Variants of a nanobody against a DUF1798 domain-containing protein

The starting design was a 122-residue nanobody (VHH) that sat against a largely helical surface of a DUF1798 domain-containing protein from Bacillales, making most of its contacts through CDR2 and the neighbouring framework. All structures and binding changes described here were predicted by computation rather than observed in experiment.

Target sequence: MQLIDKTYQLIEECDACLHRFQEMRRLDKEPDFFQEVKPHVDEVHTRIHEWQQQSTNWIKSTYPKNLYVQQIDHAADAMEQFVVQSFFKGTSKKRFIQSIQSAQYTLKLLATKIEEGEDGA

Starting design: QVQLQESGGGLVQAGGSLRLSCTTSGFTGTPGLSSWFRQAPGEEREFVGAIFGKVTEAYYADSVKGRFTISRDNAKNTFYLQMNSLKTEDTAVYYCAAEGPDLSTLEPYLYWGQGTQVTVSS

The predicted pose of the binder on its target:
């Protein structure tokens, strides 16, 4: 799977995290740890780590303007945190939503930089 | 070699508090899952709670939610179970477990400590 596709899949997961957080609070729901939480978190954490490594390699080889490895690392860490938080009423709703928005910004910026490189080829 | 060692068990009165520690070694970073289980005499081993990688929030079994807290000190390669408002039914051997790659297959593998006894008296 290409880096651009992995990036869009994580953008979709960010939206899914927000929806899941809202559903858990609306329904006052407790998910099953072994049947729901762990399998999903393990899968998404794997996707985040693979995306992080490929994004870092891409930045180091293409050197895009105004996109740095530190932003990738920050987004990866945030996504690792909020995918878990999305299953329950963790910290404040405001902080959770802001963390998702910040990660999505970085993901969309990376997607834009990749697509600009394709157009410039 | 991956090793886990629990400490901090003992005798405590109902309503009291106790903090368990799990010191890890041999992992090539933060364990993928850091967790606590317990086993009362004659019972199956029961999940208590877990924390993923470097995530700060933890998941808890319903029976301990609100009373127990998992935390981590990565500088000491140690994670903790803070047990508050203890009840006699919390009496059990407590095991820590942490996830990392199996040395042979490199697949995820759950490594276990030896256990520490917690006894809650009325």

Residues are numbered sequentially along each chain, not by an antibody scheme. At the outset, binder Leu33, Phe47, Ala50, Phe52 and Tyr59 gathered around target Phe33, while binder Phe37 and Phe47 lay against target Phe34. Binder residues 54 to 57 ran past target Gln81, Val84, Gln85 and Phe88. In CDR3, Glu99 formed a salt bridge with target Lys38, although it also lay near the like charge of target Asp42. Each variant was made by mutating the binder and was compared with the best design so far.

The first mutation was Leu103Arg, and the predicted verdict was far better binding. The leucine in CDR3 had made no steady contact, whereas the arginine lay against target Asp42, formed a salt bridge with it and hydrogen-bonded to target His45. Binder Glu57 also gained a hydrogen bond to target Gln85. A long, positively charged side chain probably suited this position because it could reach an acidic group with which leucine could not pair. Arg103 was carried forward.

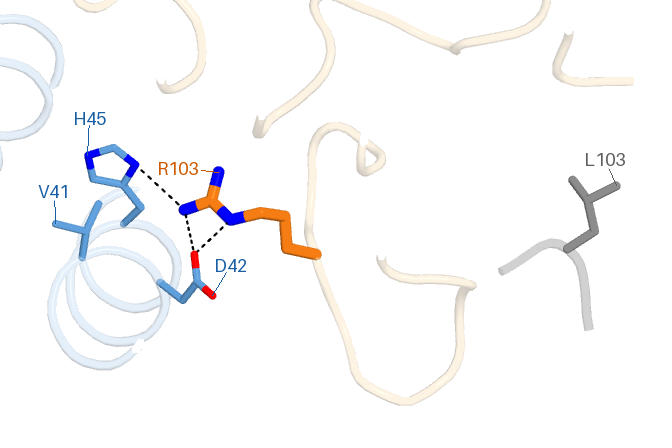
Leu103Arg is shown with the old side chain in gray, the new one in orange, and target Val41, Asp42 and His45 in blue. Here and below, any dashes link polar atoms that lie close in one sampled model; the text follows the consensus of the predictions, so the two can differ.

The Glu57Gln+Ala58Trp mutant looked like a large step backward in the model. Binder Glu57 had hydrogen-bonded to target Gln85, and Ala58 had only grazed target Phe88. The variant could not be placed reliably on the target, so there were no new contacts to interpret. The bulky tryptophan may have been hard to accommodate, but its effect could not be separated from the loss of charge beside it.

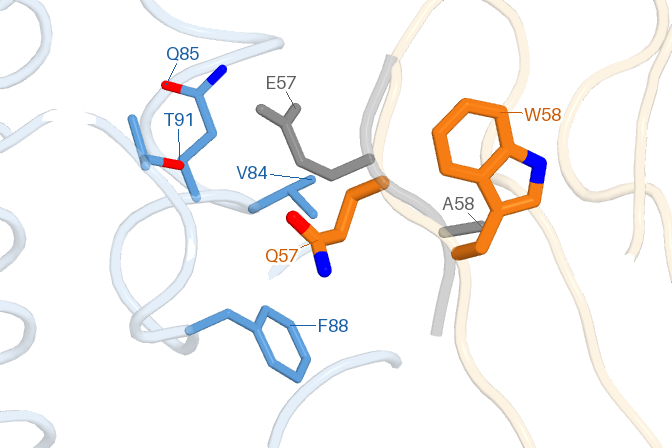
Glu57Gln+Ala58Trp is shown with target Val84, Gln85, Phe88 and Thr91.

Val55Ile, when placed in the best design so far, shifted predicted binding unfavorably. Both side chains rested on target Gln81 and Val84. Nearby, binder Lys54 gained a salt bridge with target Asp77, while binder Glu57 lost its hydrogen bond and packing with target Gln85. The extra carbon may have nudged CDR2 without finding any new partner, and the valine was retained.

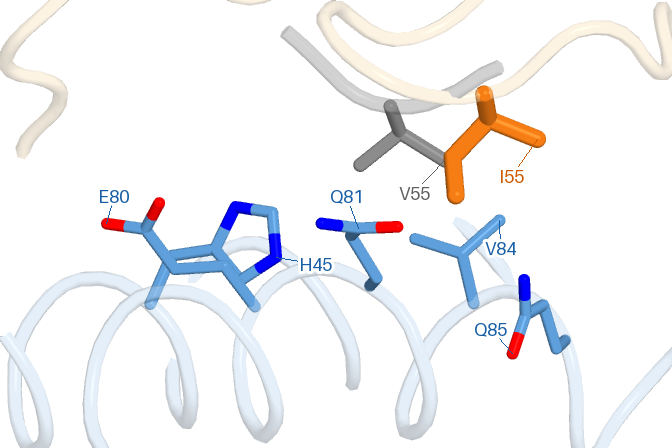
Val55Ile is shown among target His45, Glu80, Gln81, Val84 and Gln85.

With Pro108Arg in place, computed binding was about the same as for the best design so far. The CDR3 proline had no stable partner, whereas the arginine formed a salt bridge with target Asp42 and hydrogen bonds to its backbone and to target Thr46. These contacts may have added little because binder Arg103 already engaged the same aspartate. The mutation was not kept.

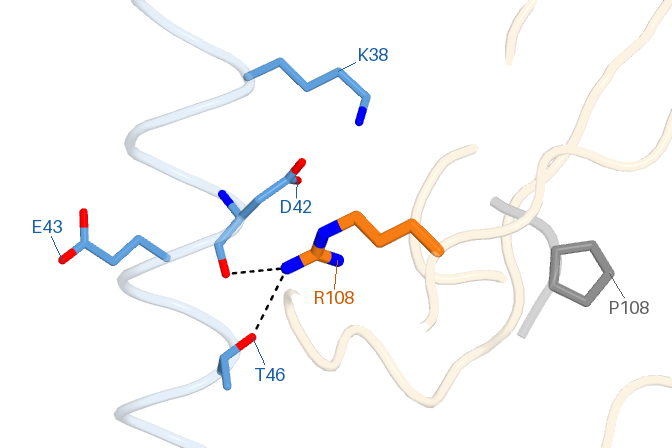
Pro108Arg is shown with target Lys38, Asp42, Glu43 and Thr46.

Variant Glu57Pro+Arg103Ser, assessed against the target, gave a large loss in predicted affinity. It removed the side chains that had bonded to target Gln85, Asp42 and His45, and no dependable binding mode emerged. Serine cannot reproduce arginine's salt bridge, and proline may have distorted the CDR2 backbone, so either or both could have been responsible.

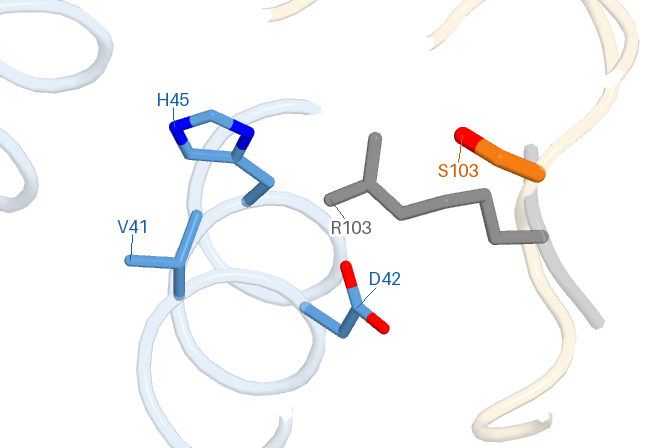
The Arg103Ser mutation of this pair is shown with target Val41, Asp42 and His45.

It seemed that Phe52Thr+Tyr59Thr was highly unfavorable to modelled binding. Binder Phe52 had spanned target Phe33, Val37, Lys38, Val41 and Val84. Binder Tyr59 had touched target Phe33 and Phe88 and hydrogen-bonded to the backbone of target Pro31. With both rings gone, the position of the nanobody became uncertain, plausibly because small, polar threonines could not cover so broad a hydrophobic surface.

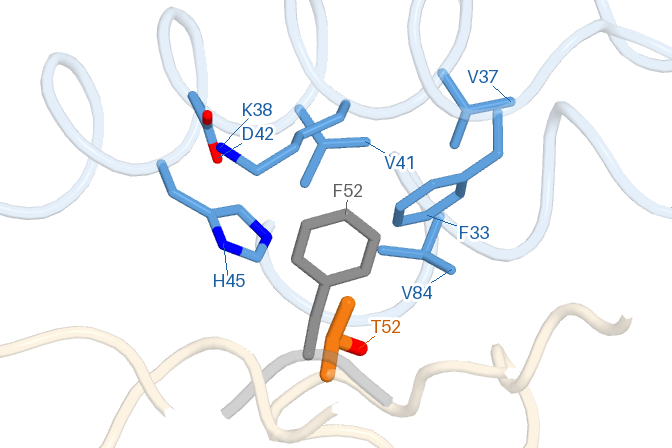
Phe52Thr is overlaid on the earlier complex, with target residues including Phe33, Val37, Val41 and Val84.

For Lys54Asn, the call was far worse predicted binding. The lysine had merely brushed target Gln81, while the asparagine hydrogen-bonded to target Glu80 and, through its backbone, to Gln81. However, the nanobody moved. It made some new contacts, including binder Phe37 with target Phe33, but binder Phe47, Phe52 and Val55 came away from target Phe34, Lys38 and Val84, respectively. A positive charge near target Asp77 and Glu80 may have helped to orient the loop even without a steady salt bridge.

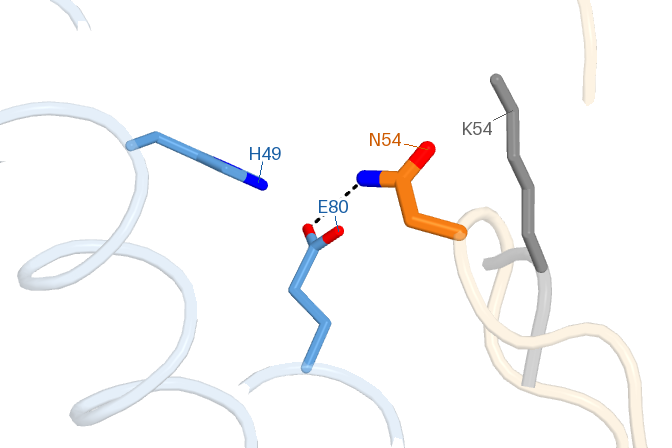
Lys54Asn is shown with target His49 and Glu80.

The Gly32Tyr mutant looked like an improvement in the prediction. Where the CDR1 glycine had offered no lasting contact, the tyrosine packed against target Asp42 and His45 and hydrogen-bonded to Asp42 and to the backbone of target Val41 and Asp42. Binder Lys54 gained salt bridges with target Asp77 and Glu80, although binder Phe52 lost touch with target Lys38, as did Glu57 with target Gln85. A ring tipped with a hydroxyl probably filled unused space while satisfying the polar groups around it. Tyr32 joined Arg103 in the best design so far.

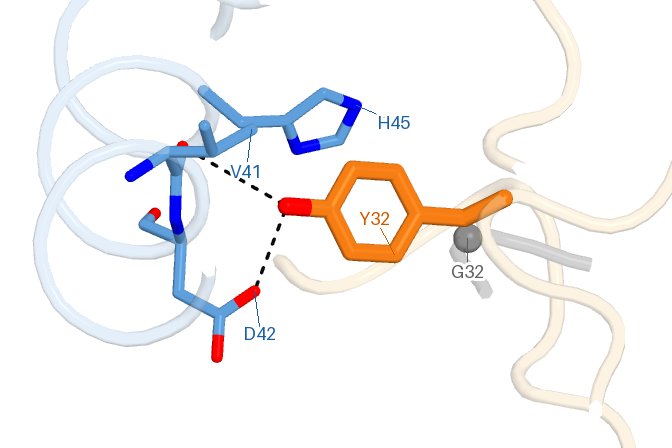
Gly32Tyr is shown beside target Val41, Asp42 and His45.

Pro108Arg, when placed in this updated design, left predicted binding about where it was. The proline again had no firm contact, and this time the arginine only skimmed target Asp42 and Thr46. Meanwhile, binder Arg103 lost its packing on Asp42 and its hydrogen bond to that residue's backbone, suggesting that the arginines competed for one site. The proline stayed.

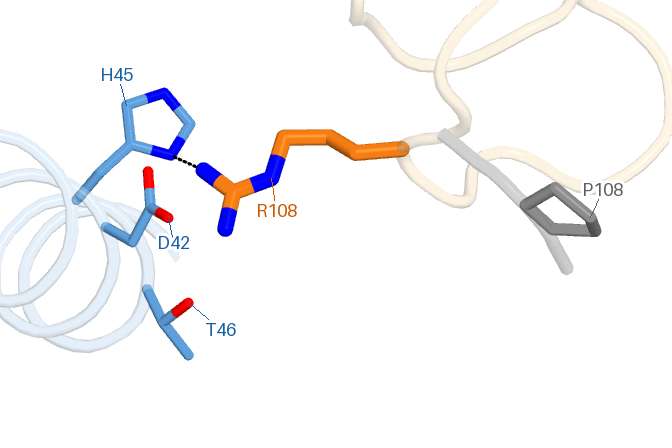
Pro108Arg is shown with target Asp42, His45 and Thr46.

With Arg103Gly in place, modelled binding was about as strong as for the best design so far. The arginine had formed a salt bridge with target Asp42, bonded to its backbone and leaned on it and target His45, and glycine replaced none of this. One reading is that binder Tyr32, which now held the same target residues, had made the arginine largely redundant. Arg103 nevertheless remained in the design.

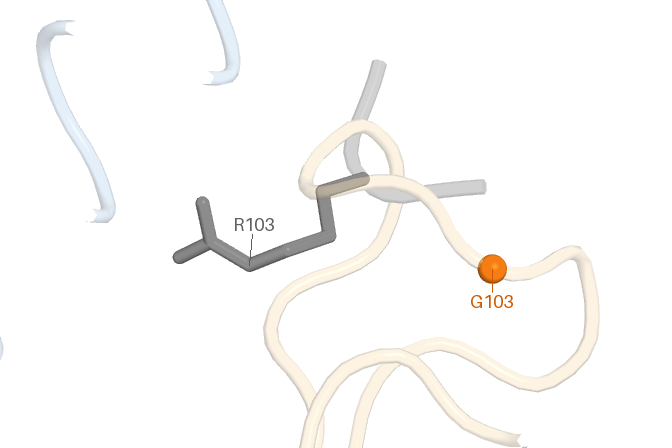
Arg103Gly is shown with no target residue near enough to be drawn.

Variant Val55Asn+Tyr59Val gave a gain in computed affinity. Binder Val55 had rested on target Gln81, Val84 and Gln85, while the asparagine kept Gln81 and added a hydrogen bond to the backbone of target Glu80. At position 59, the tyrosine had covered target Phe33, Val37 and Phe88, while the valine met Val84 and Phe88. The nanobody shifted, bringing its Phe37 onto target Phe33 and Phe34 as its Phe47 left Phe34. Binder Tyr32 gained a hydrogen bond to target His45 but gave up part of its contact with Asp42. The pair may have allowed a better overall fit, though neither mutation was tested alone. Both were carried forward.

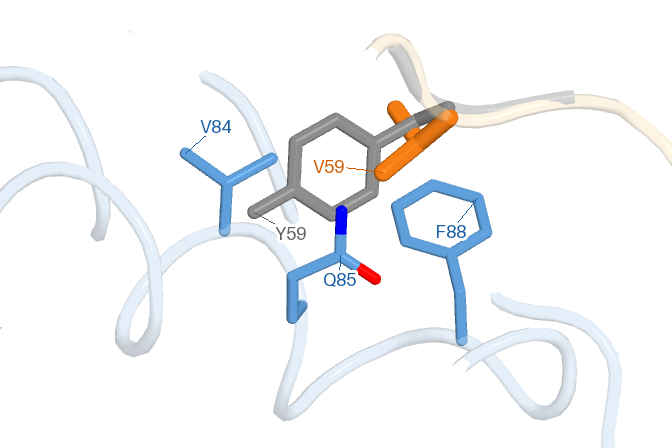
The Tyr59Val mutation of this pair is shown with target Val84, Gln85 and Phe88.

The Leu33Lys+Ala50Val mutant looked like a severe setback for predicted binding. Binder Leu33 and Ala50 had both touched target Phe33, and the leucine also lay along target Lys38. No convincing complex was obtained for the variant. A positive charge beside the target lysine could have been repulsive, and the larger valine could have crowded the phenylalanine.

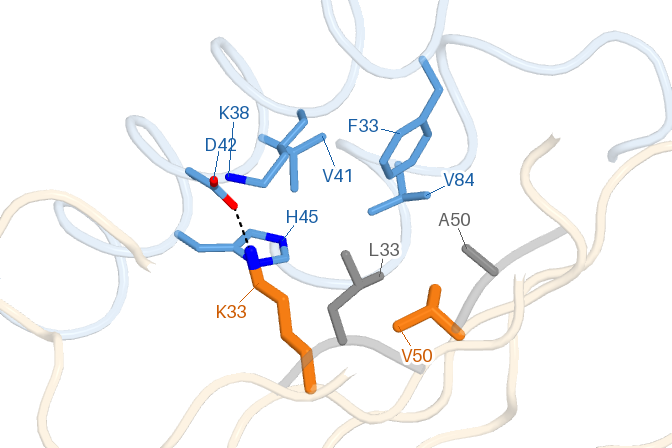
Leu33Lys+Ala50Val is shown with target residues including Phe33, Lys38 and Val41.

Tyr32Phe+Thr56Ser, when placed in the best design so far, shifted computed binding sharply for the worse. Lacking the hydroxyl, Phe32 made no hydrogen bonds to target Asp42 or His45 and instead lay against target His45, Glu80 and Val84. Binder Thr56 had scarcely reached target Gln81, and the serine had no steady partner. The nanobody moved, taking its Ala50 and Phe52 off target Phe33 and bringing Phe52 onto target Gln81 and Gln85. The missing hydroxyl seemed the likelier cause, but the pair did not isolate it.

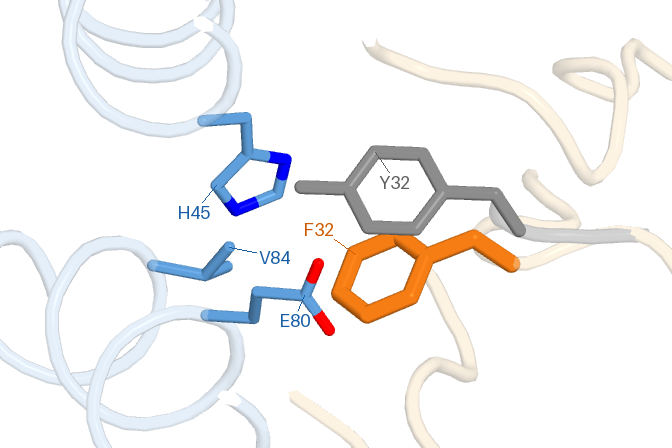
The Tyr32Phe mutation of this pair is shown with target His45, Glu80 and Val84.

With Leu33Arg+Ala50Val in place, binding was predicted to be far weaker than for the best design so far. The original residues had supplied nonpolar contact with target Phe33 and Lys38, and once more their replacement left the complex poorly defined. Since both variants at binder position 33 combined a positive charge with Ala50Val, charge and crowding remained alternative explanations.

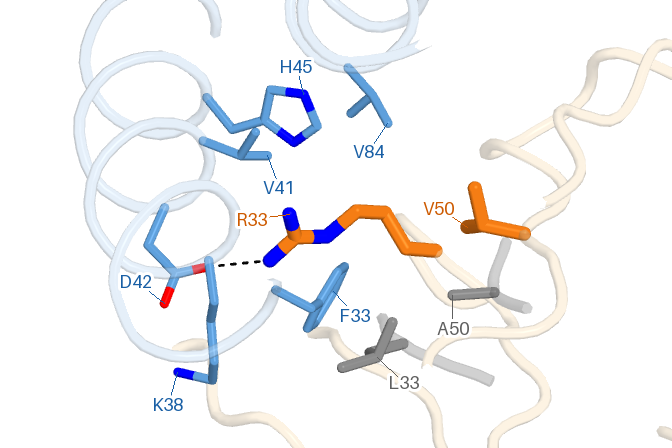
Leu33Arg+Ala50Val is shown with target residues including Phe33, Lys38 and Asp42.

Variant Asn55Val+Arg103Ser, assessed against the target, showed a loss in expected affinity. The valine lacked the asparagine's hydrogen bond to the backbone of target Glu80 and made only glancing contact there and at Gln81. The serine kept none of the arginine's contacts, by then with target Asp42 and Thr46. Binder Tyr32 also lost its hold on target Asp42 and His45, so the cost may have spread beyond the mutated sites.

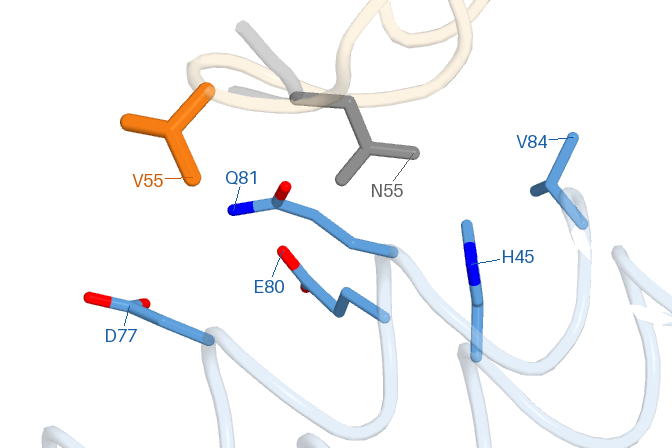
The Asn55Val mutation of this pair is shown with target His45, Asp77, Glu80, Gln81 and Val84.

It seemed that Glu57Tyr was inconsequential for predicted binding. The glutamate had formed a salt bridge with target Arg95, whereas the tyrosine rested on target Gln81 and hydrogen-bonded to it through its own backbone. Binder Arg103 also lost its packing against target Asp42. The gains and losses may have roughly cancelled, and Glu57 was retained.

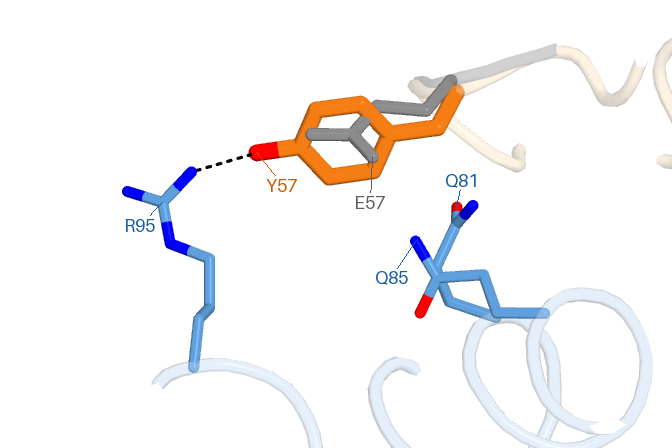
Glu57Tyr is shown with target Gln81, Gln85 and Arg95.

For Lys54Glu+Arg103Tyr, the computed verdict was worse binding. The lysine's salt bridge with target Asp77 disappeared, and the glutamate found no stable partner. The tyrosine lay against target His49 in place of the arginine's bonds to target Asp42 and Thr46. Binder Asn55 also lost its hydrogen bond to target Glu80, and binder Phe52 left target His45 while gaining Val37. A more negative binder probably suited these acidic patches less well, though the share of each mutation was unknown.

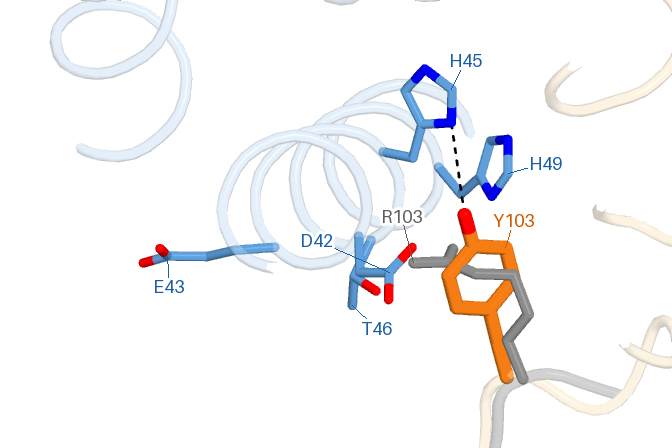
The Arg103Tyr mutation of this pair is shown with target Asp42, Glu43, His45, Thr46 and His49.

The best design of the series was therefore Gly32Tyr+Val55Asn+Tyr59Val+Leu103Arg. It was predicted to bind far better than the starting design, and its interface was modelled with confidence.

Final design: QVQLQESGGGLVQAGGSLRLSCTTSGFTGTPYLSSWFRQAPGEEREFVGAIFGKNTEAVYADSVKGRFTISRDNAKNTFYLQMNSLKTEDTAVYYCAAEGPDRSTLEPYLYWGQGTQVTVSS

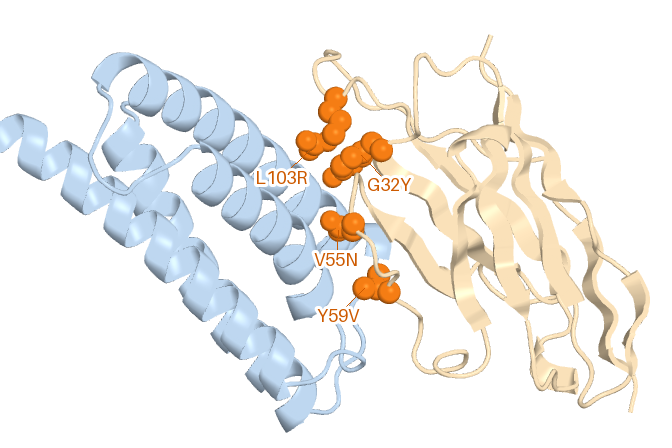
The final complex is shown with the target in pale blue, the binder in pale orange and the side chains that differ from the start as orange spheres.

Taken together, the predictions favored a hydrophobic centre, with binder Leu33, Phe37, Phe47, Ala50 and Phe52 around target Phe33, and binder Val59 against target Val84 and Phe88. Around it they favored polar side chains matched to the target: a tyrosine at binder position 32 to bond with target Asp42 and His45, a lysine at 54 near target Asp77, and an asparagine at 55, in combination with Val59, to reach the backbone of target Glu80. An arginine at binder position 103 helped greatly before Tyr32 was present but appeared dispensable when removed alone afterwards. Binder position 57 accepted glutamate or tyrosine, and an added arginine at 108 brought no clear benefit.

The predictions argued against replacing binder Lys54 with asparagine or placing isoleucine at 55. On the less direct evidence of paired mutations, they also disfavored removing both rings at 52 and 59, losing the hydroxyl at 32, putting an acid at 54, combining a positive charge at 33 with a larger residue at 50, and introducing proline at 57 or tryptophan at 58.